# A nanobody interface with the ribonuclease VapC

The target was VapC from Arachnia propionica, a ribonuclease of a family known from bacterial toxin–antitoxin systems. The site was a largely helical surface with adjoining loops, mixing hydrophobic residues with histidines and charged side chains.

Target sequence, possibly a single domain: MILDANVLIHAADVLSPFHQRSHAWLRAAYASGRRLGFPWQSIGAFHRITTHPRLSPSPMTHDEAHAFISAWLAQPAAWIPSVSKRTVAIYASLASRHHVTGNLVPDAQLAALALEHSVPVVSFDGDFARFTEIQWINPLHP

Starting nanobody: DVQLQESGGGLVQAGGSLRLSCAASGSVSLEPYSGWWRQAPGKEREFVARIFNGKIPILADSVKGRFTISIDSAENTLALQMNRLKPEDTAVYYCFAAGVFVYWGQGTQVTVSS

Computed backbone of the complex, before any changes:
Amino acid sequence: MILDANVLIHAADVLSPFHQRSHAWLRAAYASGRRLGFPWQSIGAFHRITTHPRLSPSPMTHDEAHAFISAWLAQPAAWIPSVSKRTVAIYASLASRHHVTGNLVPDAQLAALALEHSVPVVSFDGDFARFTEIQWINPLHP
Amino acid sequence: DVQLQESGGGLVQAGGSLRLSCAASGSVSLEPYSGWWRQAPGKEREFVARIFNGKIPILADSVKGRFTISIDSAENTLALQMNRLKPEDTAVYYCFAAGVFVYWGQGTQVTVSS
């Protein structure tokens, strides 16, 4: 399975209303023996959002945010899904089919990556319901 | 199971000091990232202090110069030394530790009388 950034952000953010759910989900996923994918876009969004001065009373430093990422990637179940020219072709097909614009572009990119690797997307974001070609796992609805 | 346990809270007069301690169970690491948040009655949880890699402290502006954070790696404990306490420091103080997972303590009450 591959993780959207919001799963990681909620797991790290103790002030999030979804913190306990995301944290519990992540613990169970690591214990399950399943592979947990960390897409580069999810890693990038995690760093950008957790260090953002307006999103928290005390945003993380980059080194602190990266320490979360390093700890997660050090686990045996962790992998980084590769991106290729085929990923771009799959994205273009999904984006055309679903009329993807603007804020849906990152979701369509993640969906294309999931489709290429034949794995579910894990996300709190309801917009993944529109990508019927993939399996969407919402930690709120186990 | 309690994986982080706070102690050292209590009632103290303004200008006084308290030392909070947070004991981590053997499976919980206080590195790379651990610290303290607090919550006063009717208010949202507020950042107090954190320490990165046992060496790099960051404190909230409201407590800089009065509070000190440290880790004792041998005892697997996180400490918050609170000096020159003010009534506005009255809150439940929670420790946390974060790495692969995030852990919270149950909280310890600090009450500062005027």
């Amino acid at each position: 399975m591959i993780l959207d950034a919001n799963v990681l952000i909620h797991a790290a953010d103790v002030l999030s209303p979804f913190h306990q759910r995301s944290h519990a989900w992540l613990r169970a996923a690591y214990a399950s023996g399943r592979r947990l994918g960390f897409p580069w876009q999810s890693i990038g969004a995690f760093h950008r959002i957790t260090t953002h001065p307006r999103l928290s009373p005390s945003p993380m430093t980059h080194d602190e945010a990266h320490a979360f990422i390093s700890a997660w990637l050090a686990q045996p179940a962790a992998w980084i899904p590769s991106v290729s020219k085929r990923t771009v072709a799959i994205y273009a097909s999904l984006a055309s089919r679903h009329h993807v614009t603007g804020n849906l572009v990152p979701d369509a990119q993640l969906a294309a990556l999931a489709l290429e690797h034949s794995v579910p997307v894990v996300s709190f974001d309801g917009d993944f319901a529109r990508f019927t070609e993939i399996q969407w796992i919402n930690p709120l609805h186990p | 199971d309690v994986q982080l346990q706070e102690s050292g809270g209590g009632l103290v007069q303004a200008g006084g000091s308290l030392r909070l301690s947070c004991a981590a169970s053997g499976s919980v690491s206080l590195e790379p990232y651990s610290g303290w948040w607090r919550q006063a009655p009717g208010k949202e949880r507020e950042f107090v202090a954190r320490i990165f890699n046992g060496k790099i402290p960051i404190l909230a502006d409201s407590v800089k110069g009065r509070f000190t954070i440290s880790i004792d790696s041998a005892e697997n404990t996180l400490a918050l030394q609170m000096n020159r306490l003010k009534p506005e420091d009255t809150a439940v103080y929670y420790c946390f530790a974060a790495g692969v997972f995030v852990y919270w303590g149950q909280g310890t009450q600090v009450t500062v009388s005027s």

Residues are numbered sequentially along each chain, not by an antibody scheme. All structures and outcomes here were computed, and none was measured in a laboratory. Each variant was made from the current lead and compared with it.

## CDR1, CDR2 and the acidic patch

Against the starting design, Y33R was predicted to bind tighter. The binder's CDR1 tyrosine had rested against target E64 and F68. Arginine kept the F68 contact and formed a salt bridge with E64, suggesting that a long, positively charged side chain suited both neighbours. Framework R45 and W104 also gained contacts, with target V14 and H19 respectively. This variant became the current lead.

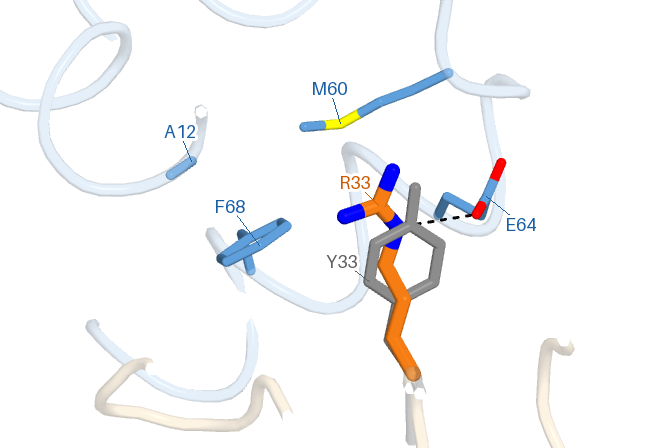
Y33R beside target E64 and F68, with the old side chain gray, the new one orange and target residues blue. Here and below, any dashes link polar atoms that lie close in one sampled model; the discussion ignores those that don't recur across predictions.

Of the current lead and F52S, the lead was by far the better predicted binder. The CDR2 phenylalanine had covered target D63, E64 and A67, a surface that serine was probably too small to span. The variant could not be placed reliably on the target.

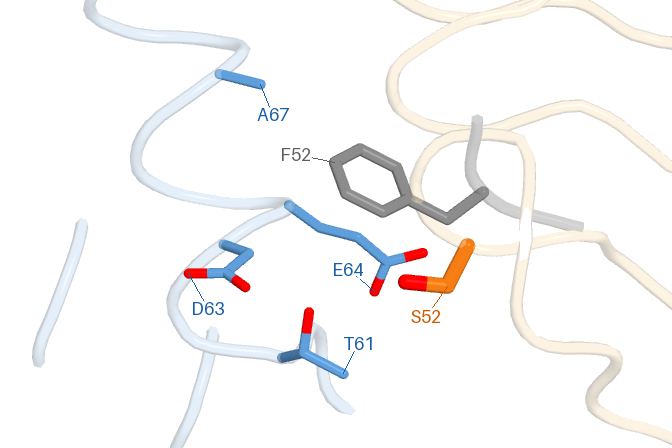
F52S near target D63, E64 and A67.

The paired CDR2 swaps I56S/I58Y moved predicted binding downward. Binder position 56 had no consistent contact before or after. I58 had only grazed target T61 and E64, whereas the tyrosine lay against target S58. Meanwhile, binder R50 lost its hydrogen bond to S58, and V102 its packing with target H23. The tyrosine may have disturbed R50, but the swaps were not tested separately.

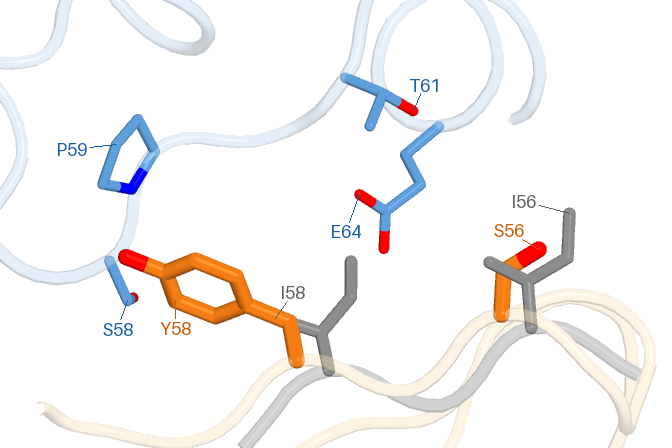
I56S/I58Y with target S58, P59, T61 and E64.

R33G was expected to bind more weakly than the current lead. Glycine gave up both the salt bridge to target E64 and the contact with F68. Neighbouring binder P32 settled against target A67, apparently without making up the loss.

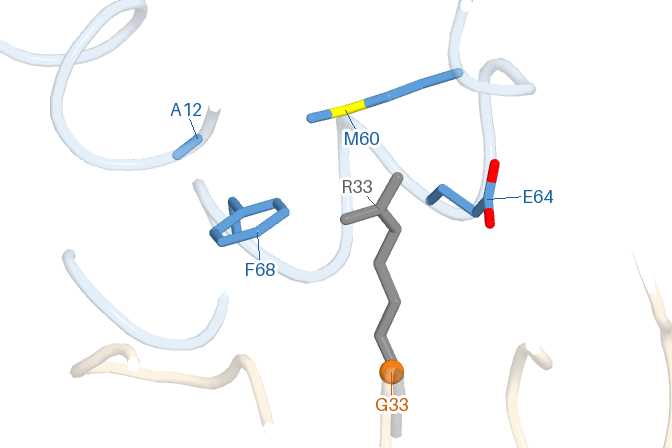
R33G near target E64 and F68.

Between F52K and the current lead, the prediction strongly favored the lead. No dependable binding geometry emerged. Although lysine might seem a natural partner for target D63 and E64, its charge apparently could not replace the broad ring that had covered them and A67.

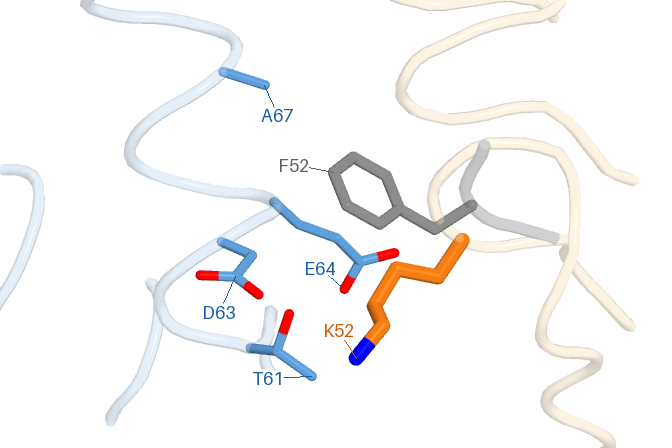
F52K beside target D63, E64 and A67.

## The histidine patch and the loop at target S58

With V102L, predicted binding fell sharply. The CDR3 valine had nestled against target H19 and H23, with a backbone hydrogen bond to H23. The leucine variant had no trustworthy pose, perhaps because a larger, branched hydrophobic group fitted poorly there.

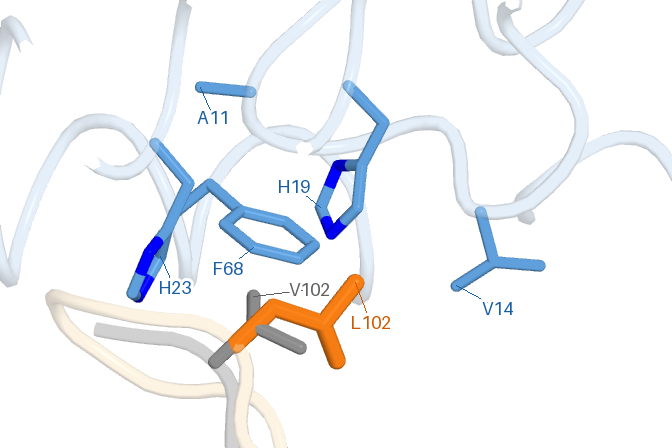
V102L among target V14, H19, H23 and F68.

R50Y was modelled as binding far more weakly than the current lead. This CDR2 arginine had donated hydrogen bonds to target S58 and the P59 backbone, while lying against E64 and forming a salt bridge with it. Tyrosine has neither the charge nor the multiple donors for that network, and the complex became uncertain.

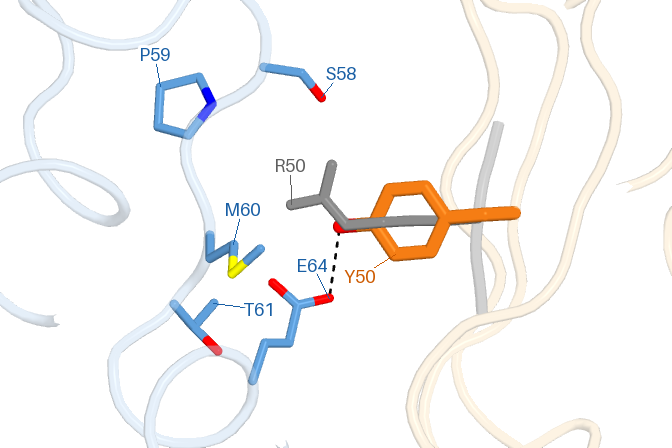
R50Y near target S58, P59 and E64.

Of R50L and the current lead, the lead was again much the stronger predicted binder. Leucine could supply none of arginine's polar links to target S58, P59 and E64, which plausibly explained why no convincing pose was found.

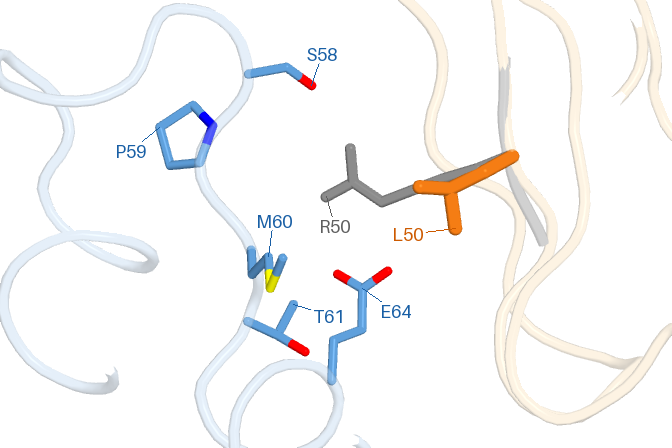
R50L, laid onto the earlier design's pose, with target S58, P59 and E64.

## Around target F68

G54D/A98N shifted predicted binding upward. Binder position 54, in CDR2, stayed without a regular contact, and CDR3 N98 touched target F68 as alanine had. The changes lay nearby: binder F101 gained target L26 and V102 gained A12 and F68, while V100 lost A71 and V102 lost its packing with H23. CDR3 may have resettled, but the contacts did not clearly explain the gain, and neither swap could be credited alone. Both were carried forward.

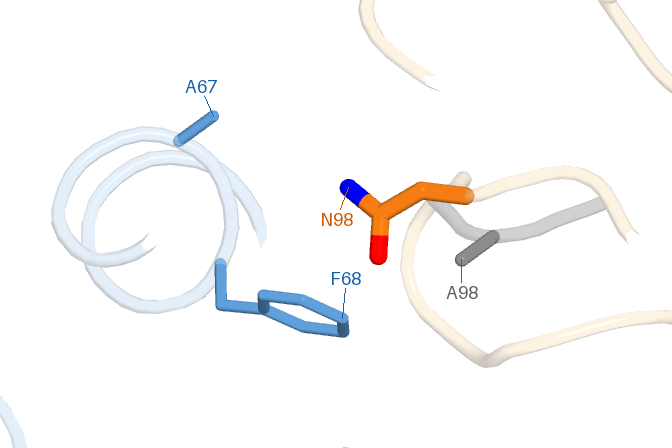
The A98N swap beside target A67 and F68.

Set against this lead, V102E was predicted to bind tighter. Valine had touched target A12, V14, H19 and F68. Glutamate instead formed a hydrogen bond with H19 and lay along H23, keeping the backbone bond to it. Given the leucine result, the benefit probably came from offering histidine a polar partner rather than from added size. Elsewhere, binder V100 and W104 gained target contacts while R45, F47 and F101 lost some. The swap joined the current lead.

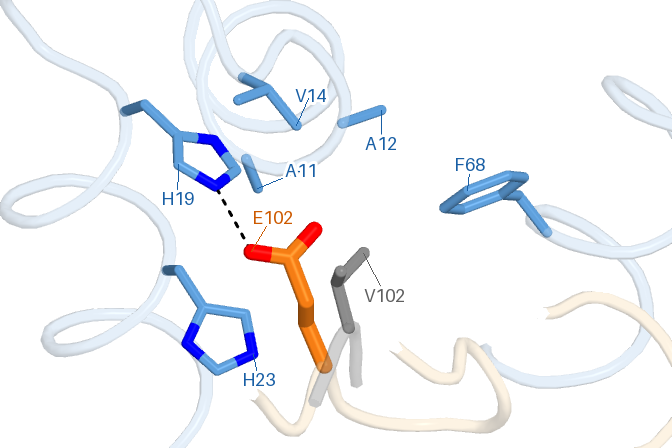
V102E with target A12, V14, H19, H23 and F68.

Between the current lead and R33I, the lead was the better predicted binder by a wide margin. Isoleucine still touched target E64 and F68, and binder E102 gained packing with target H19, but the salt bridge to E64 was gone. Nonpolar contact alone therefore seemed insufficient at this position.

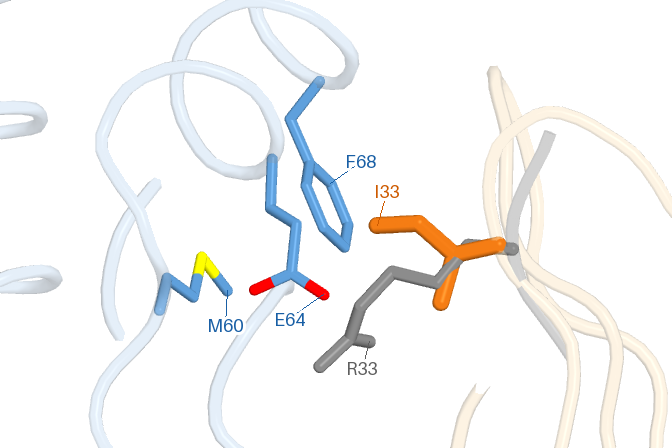
R33I beside target E64 and F68.

R33G, repeated in the newer background, sent predicted binding steeply downward. Removing the side chain that had engaged target E64 and F68 this time left no reliable pose. The direction matched the earlier glycine variant, though the contacts did not explain the larger penalty.

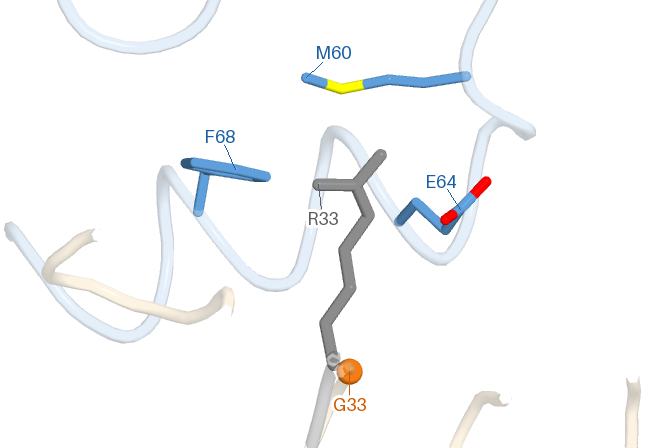
R33G, laid onto the earlier design's pose, near target E64 and F68.

## CDR3 and its neighbouring loop

Y103H was expected to bind more weakly than the current lead. Both the binder's tyrosine and its replacement merely brushed target R27, so the contacts offered no explanation.

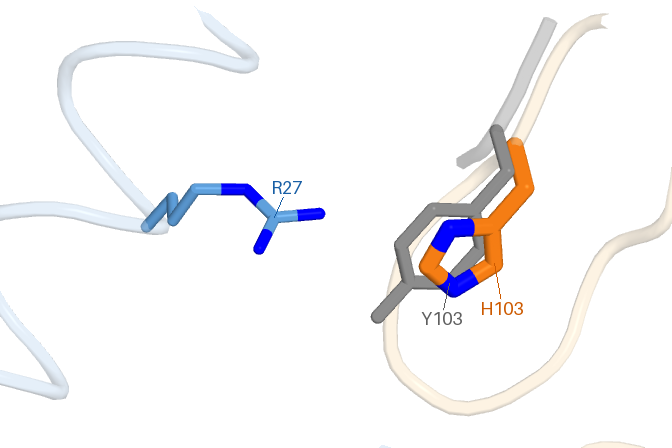
Y103H beside target R27.

Of F101M and the current lead, the lead was predicted to bind far better. The binder's phenylalanine had rested against target R27 and Y30, whereas methionine kept only R27. Binder N98 also lost target F68, and V100 lost both Q75 and its backbone hydrogen bond to W72. The rigid aromatic ring may thus have held much of CDR3 in place.

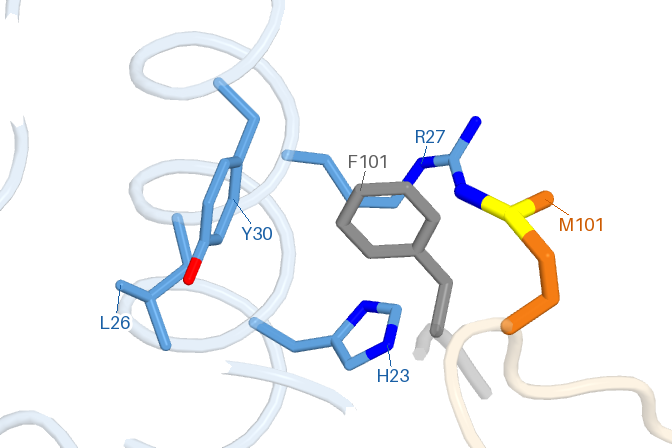
F101M with target H23, L26, R27 and Y30.

For G99A/Y103V, the predicted change in binding was a large drop. The faint contact of binder position 99 moved from target A71 to F68, and position 103 lost its slight touch on R27, although framework F47 regained target S58. Losing glycine's backbone freedom or tyrosine's ring could each have mattered, and the pair did not distinguish them.

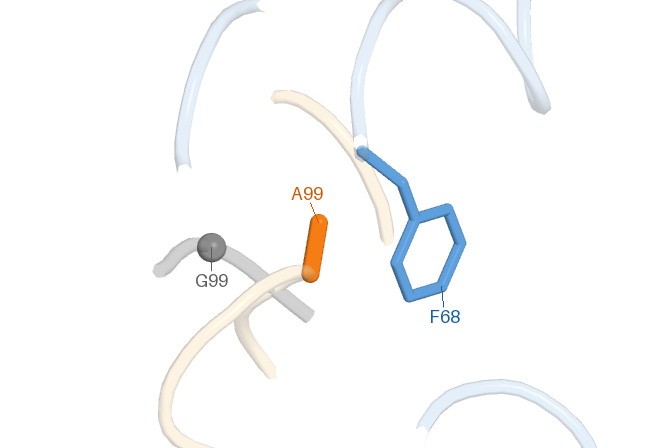
The G99A swap near target F68.

N98L was modelled as binding much more weakly than the current lead. Alanine and asparagine had both sat against target F68, but leucine yielded no credible complex. A hydrophobic residue might seem suited to an aromatic neighbour, yet this one was possibly too bulky.

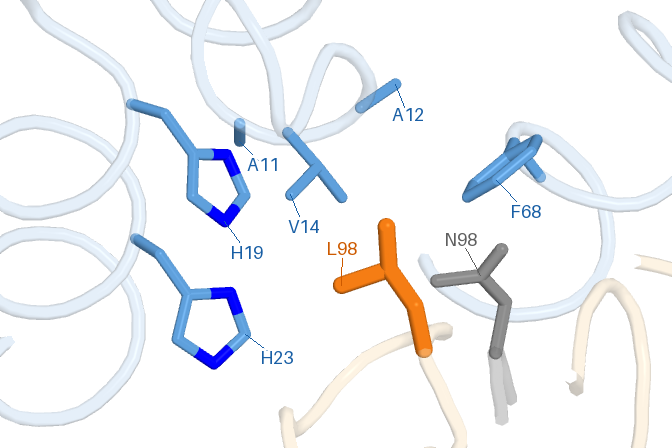
N98L among target A11, V14, H19, H23 and F68.

Between R50W/F52T and the current lead, the prediction heavily favored the lead. The swaps removed both the polar network with target S58, P59 and E64 and the ring over D63, E64 and A67, leaving the pose unresolved. Their shares were unknown, but the result agreed with the single swaps at both positions.

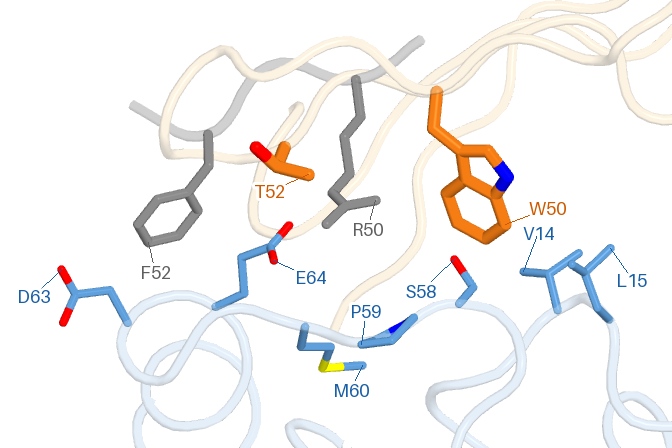
R50W/F52T with target S58, P59, D63 and E64.

G99E lowered predicted binding sharply, and the variant could not be positioned with confidence. The binder's glycine had only skimmed target A71, so lost contact was an unlikely cause. CDR3 may have needed glycine's flexibility or small size, which would also fit the G99A/Y103V result.

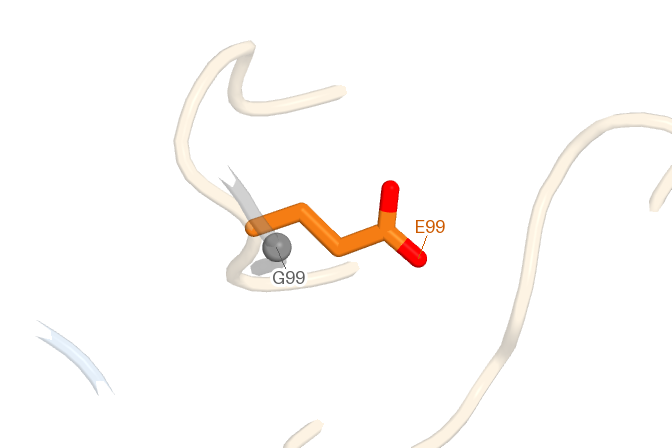
G99E, with no target residue close enough to be drawn.

## What the target favors

The best design overall was Y33R/G54D/A98N/V102E. It was predicted to bind far better than the starting nanobody, with a confidently modelled interface.

Final sequence: DVQLQESGGGLVQAGGSLRLSCAASGSVSLEPRSGWWRQAPGKEREFVARIFNDKIPILADSVKGRFTISIDSAENTLALQMNRLKPEDTAVYYCFANGVFEYWGQGTQVTVSS

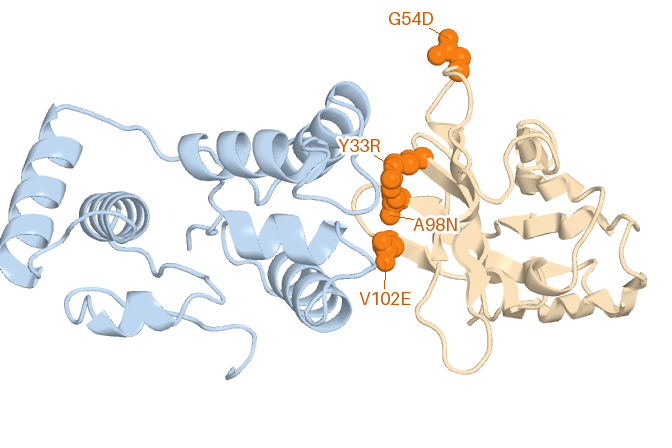
The whole final complex, with the target pale blue, the binder pale orange and side chains differing from the start as orange spheres.

On the acidic side of the site, the predictions favored arginines at binder positions 33 and 50, both paired with target E64, with R50 also reaching target S58 and P59. They favored phenylalanine at binder position 52, across target D63, E64 and A67. Binder K55 formed a salt bridge with target D63, and framework W37 and W104 covered the loop at target V14, though none of these three was varied.

In CDR3, the predictions favored glutamate at 102 for target H19 and H23, phenylalanine at 101 for target R27 and Y30, and a compact residue at 98 beside target F68. Binder V100, also unvaried, linked to the target's W72 through a backbone hydrogen bond. G99 and Y103 appeared worth keeping despite their slight contacts. The changes to avoid, by these predictions, were uncharged replacements for either arginine, loss of either phenylalanine ring, leucine at 98 or 102, and probably any side chain at 99.